# Changes to an antibody Fv against a Bradyrhizobium DUF6894 protein

The target, a DUF6894 domain-containing protein from Bradyrhizobium: MPYYSFDLVVGEEFKNQGGIILEDIEVASDRAVQLATELSQVKPELQSKGCAVRVTDRDHKEVYRTPLDPVPAWRR

The starting antibody Fv: VH: QVQLVQSGAEVKKPGASVKVSCKASGYTFIVFSINWVRQAPGQGLEWMGWIRPYGDKTNYAQKVQGRVTMTADTSTSTAYMDLRSLRSDDTAVYYCARTWVGHGYRWLWVWGQGTTVTVSS VL: DIVMTQTPLSLSVTPGQPASISCKSSQSLVRSDDRSSLYWYLQKPGQPPQLLIYKASNRASGVPDRFSGSGSGTDFTLKISRVEAEDVGIYYCMQSFNLPYTFGQGTKVEIK

In silico complex, binder last:
Amino acid sequence: MPYYSFDLVVGEEFKNQGGIILEDIEVASDRAVQLATELSQVKPELQSKGCAVRVTDRDHKEVYRTPLDPVPAWRR
Amino acid sequence: QVQLVQSGAEVKKPGASVKVSCKASGYTFIVFSINWVRQAPGQGLEWMGWIRPYGDKTNYAQKVQGRVTMTADTSTSTAYMDLRSLRSDDTAVYYCARTWVGHGYRWLWVWGQGTTVTVSS
Amino acid sequence: DIVMTQTPLSLSVTPGQPASISCKSSQSLVRSDDRSSLYWYLQKPGQPPQLLIYKASNRASGVPDRFSGSGSGTDFTLKISRVEAEDVGIYYCMQSFNLPYTFGQGTKVEIK
Repeated sequence: MPYYSFDLVVGEEFKNQGGIILEDIEVASDRAVQLATELSQVKPELQSKGCAVRVTDRDHKEVYRTPLDPVPAWRR
Repeated sequence: QVQLVQSGAEVKKPGASVKVSCKASGYTFIVFSINWVRQAPGQGLEWMGWIRPYGDKTNYAQKVQGRVTMTADTSTSTAYMDLRSLRSDDTAVYYCARTWVGHGYRWLWVWGQGTTVTVSS
Repeated sequence: DIVMTQTPLSLSVTPGQPASISCKSSQSLVRSDDRSSLYWYLQKPGQPPQLLIYKASNRASGVPDRFSGSGSGTDFTLKISRVEAEDVGIYYCMQSFNLPYTFGQGTKVEIK
């Protein structure tokens, strides 16, 4: 199963949140949205600052990115 | 914002092939599966399969296995569905639809406008 | 394959009156978080299907609150509290619990 890494994006900085083996890239994008929601709740100071969670594959390519806010209600 | 635009209507004879395109915009094309769903005149919806552009992964419904090929061109953000050995009961409107994944659940979120394929002798 | 059975197949409704559509699956659609992998779509005349309800009971963005979904496991219901002219079309339930994804036969809703 493929490996994915997750970063919190703050301005131009990337702050690694860890990596995991997941079934596929769709599951990784779902995990990124869940992480973005958790970070927005745990660190409210990041809200409305253009922060995001990005997903990189084992070749270090960014394959997905989701903002911390706004997160549509139907995604939660 | 998220949009799927399909190619135009096709008229084919039995035994021919058809290739329908689905051009995507407004999202990260390689991440999300494009599903193909068809609807015969006056009938319900029938799932045909999906393609995930990342890794060119496919899954086909058993009914069309062996006759269908689904492909994706990441440089143009376009998915294709090629159906071969056409029969009259392949006459349908063919839709592409983007998968959405939420908390382990998957559904068909955004749909293309549909492509009418008519197979007649 | 999971068989999805809708009843009724056709409804004729006086404007402003309620409508109710049943969807039954041939096996449980419940996942580990106790939600069901069941979705409702509306196909208005001449249009592609559009998502109304996800995970049995959650309204999609922009869907009016006169639409509500309920049920779990194998038995599901879509209700329209007051049918309006714009609600005319064919309603489908869908499961994504297992491949192949399958739809109910559809329920055509018309205005009397």

Residues are numbered sequentially along each chain, without an antibody numbering scheme. All structures, and all verdicts on binding, are computed rather than measured.

The site is largely helical, with both acidic and nonpolar surfaces. Target Asp24 and Glu26 form salt bridges with heavy-chain Arg52 and Arg106, while target Asp30 hydrogen-bonds to the backbone of CDR-H3. Target Ile25, Val63 and Tyr64 meet side chains from CDR-H1 and CDR-H2, and target Trp74 lies against tryptophans of CDR-H3. Each mutant is built on the current lead and compared with it, beginning with the starting Fv.

## Heavy-chain R106K

Swapping this CDR-H3 arginine for lysine puts the mutant far behind in the prediction. Arg106 pairs with target Asp24 and Glu26. Lysine keeps the positive charge, with a shorter reach and fewer hydrogen-bond donors, but this mutant cannot be placed reliably on the target, so the cause is uncertain.

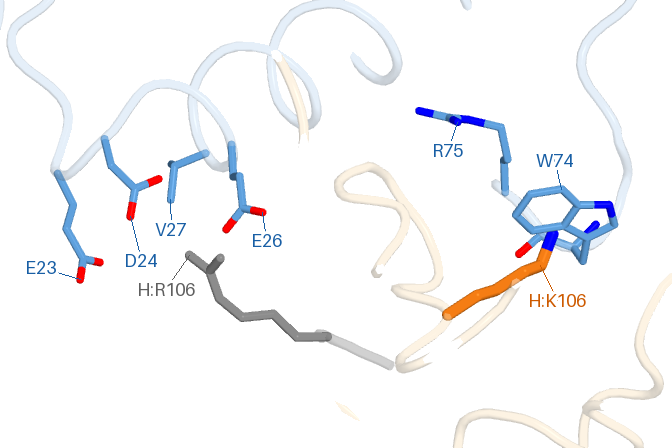
Heavy-chain R106K laid onto the earlier design's pose, with the old side chain gray, the new one orange, and target Glu23, Asp24, Glu26, Val27, Trp74 and Arg75 blue. Dashes in these pictures mark polar contacts in a single prediction; the text goes by what most predictions agree on, which may be fewer bonds.

## Heavy-chain R52M

Methionine at this CDR-H2 position is far inferior by the score. Arg52 lies along target Asp24, Ile25 and Glu26 and forms salt bridges with the acids. Methionine offers length without charge, and no dependable complex emerges, suggesting that charge pairing matters here.

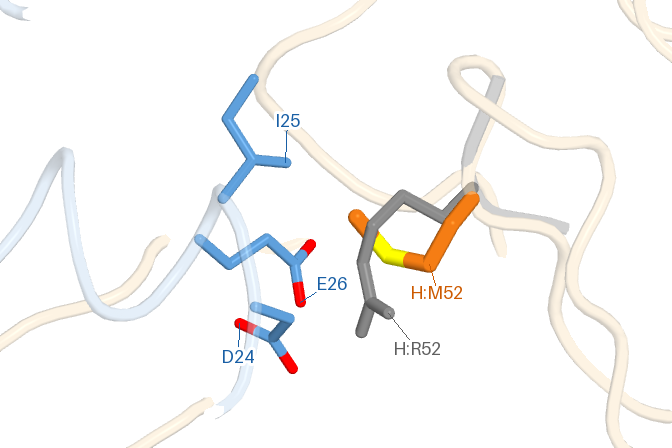
Heavy-chain R52M overlaid on the earlier pose, beside target Asp24, Ile25 and Glu26.

## Heavy-chain W107F

With phenylalanine replacing this CDR-H3 tryptophan, the mutant comes out ahead in the prediction and becomes the current lead. Both side chains rest against target Trp74. The smaller ring may fit more easily, though the unchanged contact does not explain the gain.

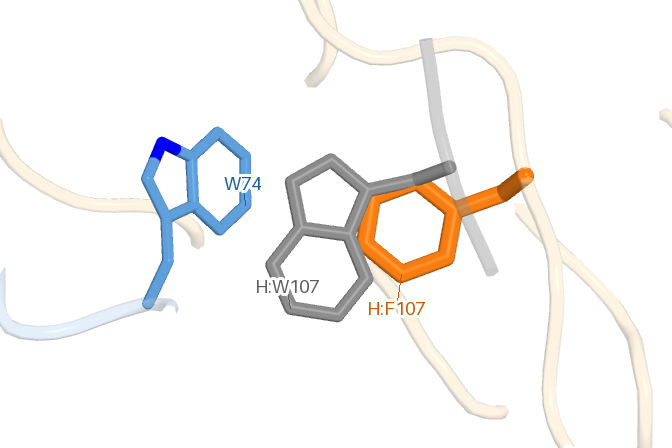
Heavy-chain W107F next to target Trp74.

## Heavy-chain R106Q

The glutamine mutant falls far behind in the prediction. In the current lead, Arg106 reaches target Glu23 as well as Asp24 and Glu26. Glutamine can donate hydrogen bonds but cannot offset this cluster of negative charge, which may be why the mutant has no convincing modelled arrangement.

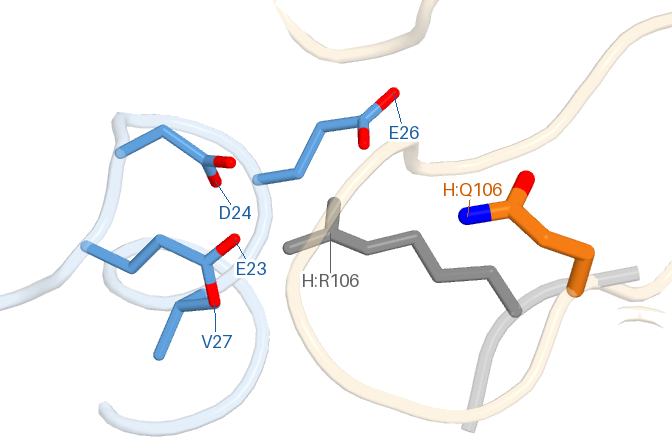
Heavy-chain R106Q placed on the earlier pose, with target Glu23, Asp24, Glu26 and Val27.

## Heavy-chain F32N

By the score, asparagine is inferior at this CDR-H1 position. Phe32 sits against target Ser29 and Tyr64, whereas the small, polar Asn32 only grazes target Glu26. Heavy-chain Trp109 also loses its contact with target Trp74, so the cost may extend beyond the missing ring.

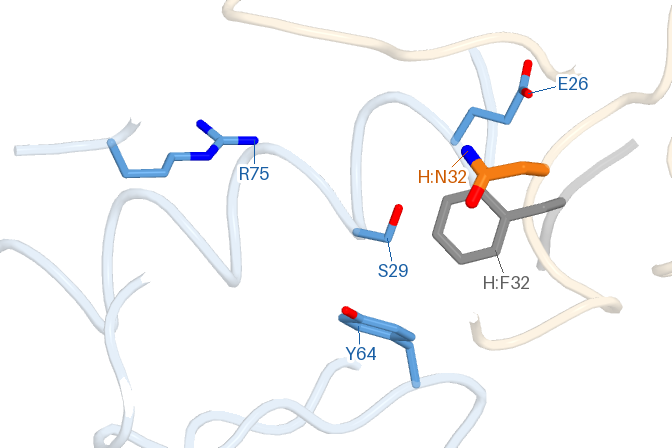
Heavy-chain F32N among target Glu26, Ser29, Tyr64 and Arg75.

## Heavy-chain W109R

Arginine in place of this CDR-H3 tryptophan comes out far behind in the prediction. Trp109 makes an aromatic contact with target Trp74, while the mutant's position on the target is unresolved. A flexible, charged side chain is probably a poor substitute for the broad indole surface.

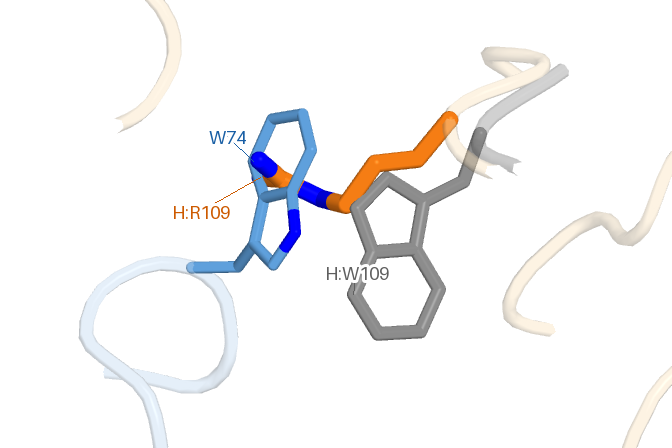
Heavy-chain W109R superimposed on the earlier pose, near target Trp74.

## Heavy-chain F32N/Y54F

Together, F32N and Y54F are inferior by the score. Asn32 now hydrogen-bonds to target Glu26 but lacks the packing against Ser29 and Tyr64. In CDR-H2, Phe54 keeps tyrosine's contacts with target Ile25 and Val63 but has no hydroxyl to bond to Asp57. Heavy-chain Ile30 and Arg52 also lose packing. Since F32N trails on its own, this pair does not establish what the hydroxyl is worth.

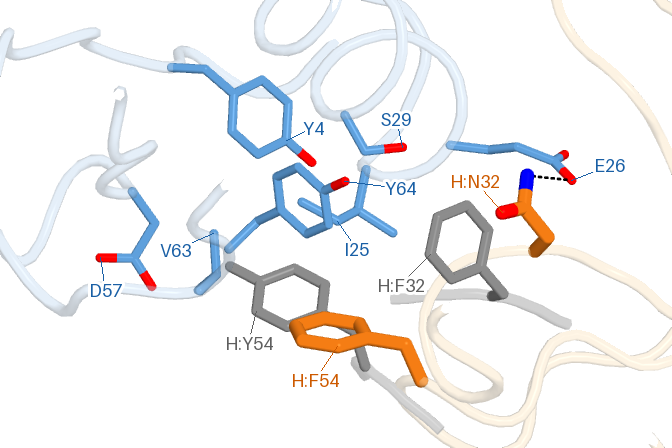
Heavy-chain F32N/Y54F with target Ile25, Glu26, Ser29, Asp57, Val63 and Tyr64.

## Heavy-chain F32K/H103G

The prediction places F32K/H103G behind the current lead. Lys32 trades the ring's packing for glancing contact with target Glu26, Ser29 and Arg76. In CDR-H3, Gly103 loses the backbone hydrogen bond that His103 makes to target Asp30, perhaps because glycine loosens the loop. Heavy-chain Val101 gains contact with target Val27, while heavy-chain Ile30 leaves target Val63. The blame cannot be divided between the changes.

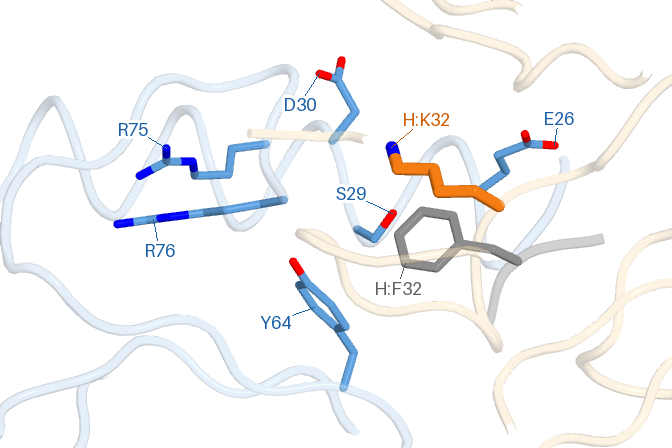
Heavy-chain F32K with target Glu26, Ser29, Asp30, Tyr64, Arg75 and Arg76.

## Heavy-chain V101L

Leucine at this CDR-H3 position proves far inferior by the score. Val101 fits against target Glu26 in the current lead, and the mutant yields no trustworthy complex. Leucine is a carbon larger and branches farther from the backbone, so space or loop shape may be limiting.

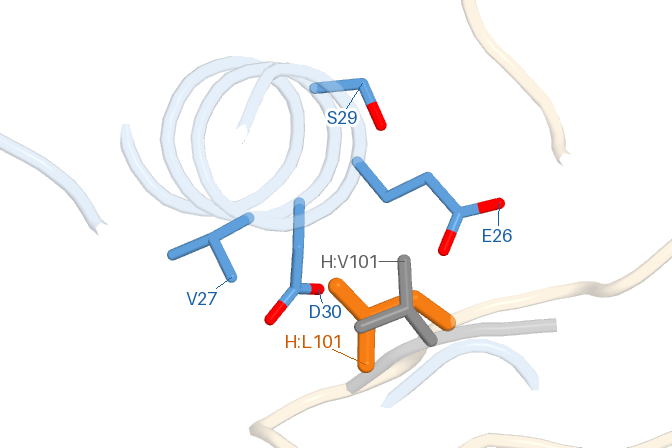
Heavy-chain V101L beside target Glu26, Val27, Ser29 and Asp30.

## Heavy-chain Y54Q

Replacing Tyr54 with glutamine leaves the mutant far behind in the prediction. Tyrosine covers target Ile25 and Val63 while hydrogen-bonding to Asp57. The glutamine mutant has no well-defined placement, plausibly because a polar tip cannot make up for the lost ring.

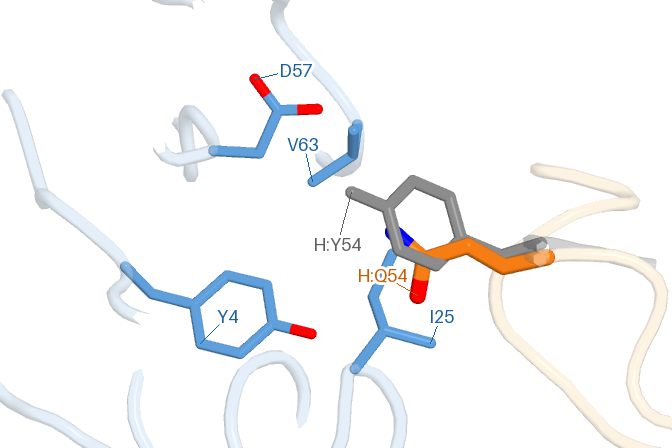
Heavy-chain Y54Q near target Tyr4, Ile25, Asp57 and Val63.

## Heavy-chain G102H/light-chain R35Q

Heavy-chain G102H with light-chain R35Q is superior by the score, and both join W107F in the current lead. His102 in CDR-H3, like the glycine before it, only brushes target Asp30. Light-chain position 35, in CDR-L1, has no lasting target contact in either form.

The differences appear elsewhere: heavy-chain Gly104 gains a backbone hydrogen bond to target Asp30, and heavy-chain Trp109 shifts from target Trp74 to Ala73. Replacing glycine may steady the loop, but neither change is tested alone, so neither can take the credit.

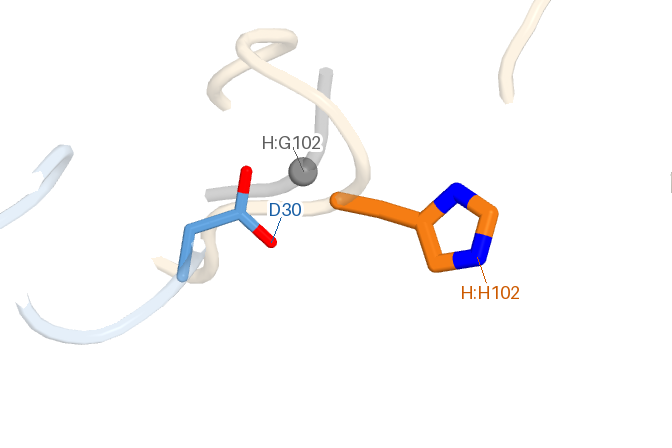
Heavy-chain G102H beside target Asp30.

## Heavy-chain Y27K

Lysine at this CDR-H1 position comes out far behind in the prediction. Tyr27 only skims target Arg76, and Lys27 makes no consistent target contact. However, heavy-chain Arg98 loses its hydrogen bond to the target Arg76 backbone, and heavy-chain Trp109 leaves target Ala73. The tyrosine may therefore support the loops that do touch the target.

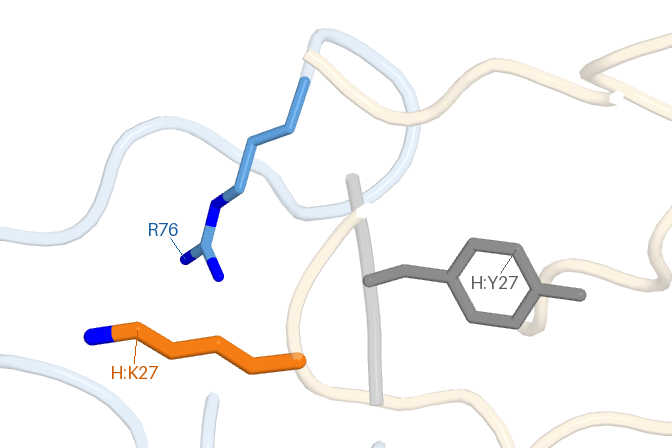
Heavy-chain Y27K near target Arg76.

## Heavy-chain R106K

Made on the current lead, R106K comes out ahead in the prediction and is carried forward. Lys106 keeps arginine's salt bridges to target Glu23, Asp24 and Glu26 and adds packing against Glu26.

The same change falls far behind in the starting Fv, which lacks heavy-chain W107F/G102H and light-chain R35Q. One or more of these may position CDR-H3 so that lysine fits. A verdict on a change applies to the sequence in which it is made.

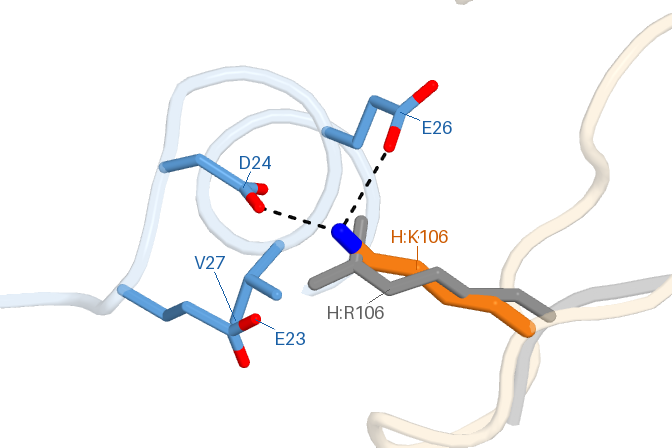
Heavy-chain R106K among target Glu23, Asp24, Glu26 and Val27.

## Heavy-chain S33N

This CDR-H1 mutant is inferior by the score. Ser33 hydrogen-bonds to target Glu26 through both backbone and side chain. Asn33 keeps the backbone bond, but its side chain merely rests against the glutamate. Heavy-chain Phe32 and Arg52 also lose packing with target Tyr64 and Glu26, respectively. The short hydroxyl seems better suited to this space.

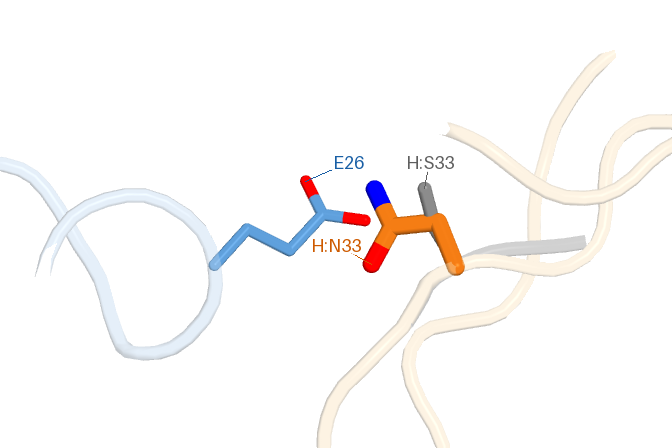
Heavy-chain S33N next to target Glu26.

## Heavy-chain R98Y

Tyrosine at the base of CDR-H3 lands far behind in the prediction. Arg98 hydrogen-bonds to the backbone of target Arg76, whereas Tyr98 finds no stable partner on the target. Light-chain Ser61 also loses contact with target Trp74. A rigid ring probably cannot reproduce arginine's flexible reach.

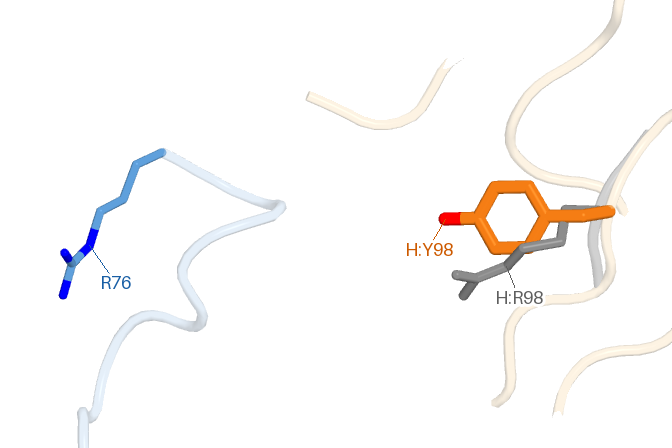
Heavy-chain R98Y beside target Arg76.

## Heavy-chain Y54R

The score rates arginine far inferior to Tyr54. Arg54 forms a salt bridge with target Asp57 and still meets Val63, but loses Ile25. Heavy-chain Phe32 parts from target Tyr64, and light-chain Ser61 from target Trp74. New contacts from heavy-chain Val101 and His103 to target Val27 and Gln34 do not compensate. Aromatic packing appears to be worth more here than a charge pair.

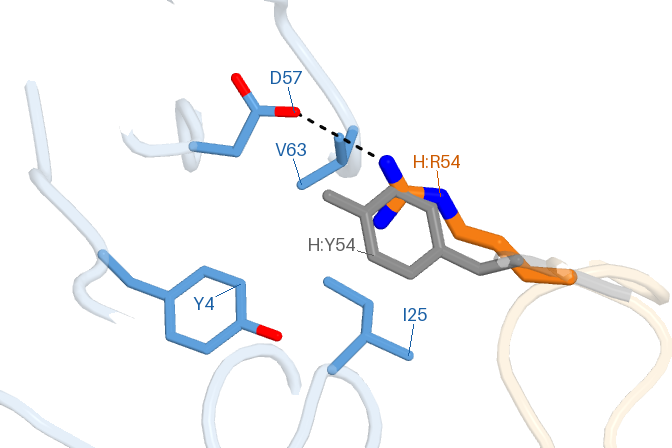
Heavy-chain Y54R with target Tyr4, Ile25, Asp57 and Val63.

## Heavy-chain W107F/G102H/R106K with light-chain R35Q

This combination is the best design overall. It comes out far ahead of the starting Fv in the prediction, and its interface is modelled with confidence.

Its sequence: VH: QVQLVQSGAEVKKPGASVKVSCKASGYTFIVFSINWVRQAPGQGLEWMGWIRPYGDKTNYAQKVQGRVTMTADTSTSTAYMDLRSLRSDDTAVYYCARTWVHHGYKFLWVWGQGTTVTVSS VL: DIVMTQTPLSLSVTPGQPASISCKSSQSLVRSDDQSSLYWYLQKPGQPPQLLIYKASNRASGVPDRFSGSGSGTDFTLKISRVEAEDVGIYYCMQSFNLPYTFGQGTKVEIK

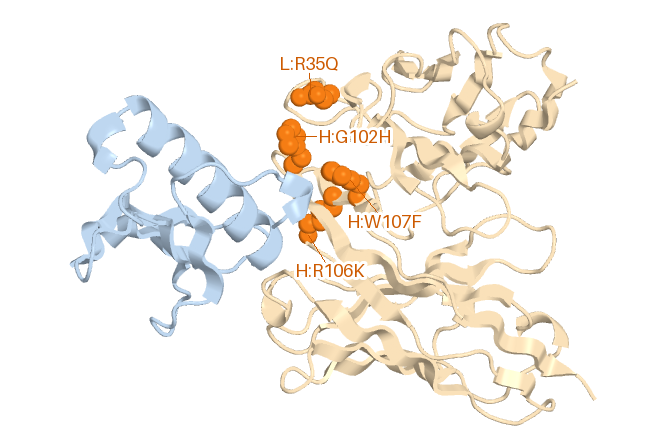
The whole final complex, with the target pale blue, the binder pale orange, and side chains that differ from the start as orange spheres.

## What this target wants from a binder

The predictions favor positive charge facing target Glu23, Asp24 and Glu26: arginine at heavy-chain 52, and arginine or lysine at heavy-chain 106, depending on the surrounding sequence. Small residues suit the space around target Glu26, namely heavy-chain Ser33 and Val101. In the final model, the CDR-H3 backbone holds target Asp30, and heavy-chain Arg98 reaches the backbone of target Arg76.

Around these polar contacts, the predictions favor aromatic rings: heavy-chain Tyr54 over target Ile25 and Val63, heavy-chain Phe32 against target Ser29 and Tyr64, and heavy-chain Trp109 by target Ala73 or Trp74. They also prefer heavy-chain Tyr27 and Phe107, and the pairing of heavy-chain His102 with light-chain Gln35, although none of these is a main contact in the final complex.

The heavy-chain changes to avoid, on this computed evidence, are neutral residues at 52 or 106, larger ones at 33 or 101, tyrosine at 98, and polar or charged replacements for the rings at 27, 32, 54 and 109.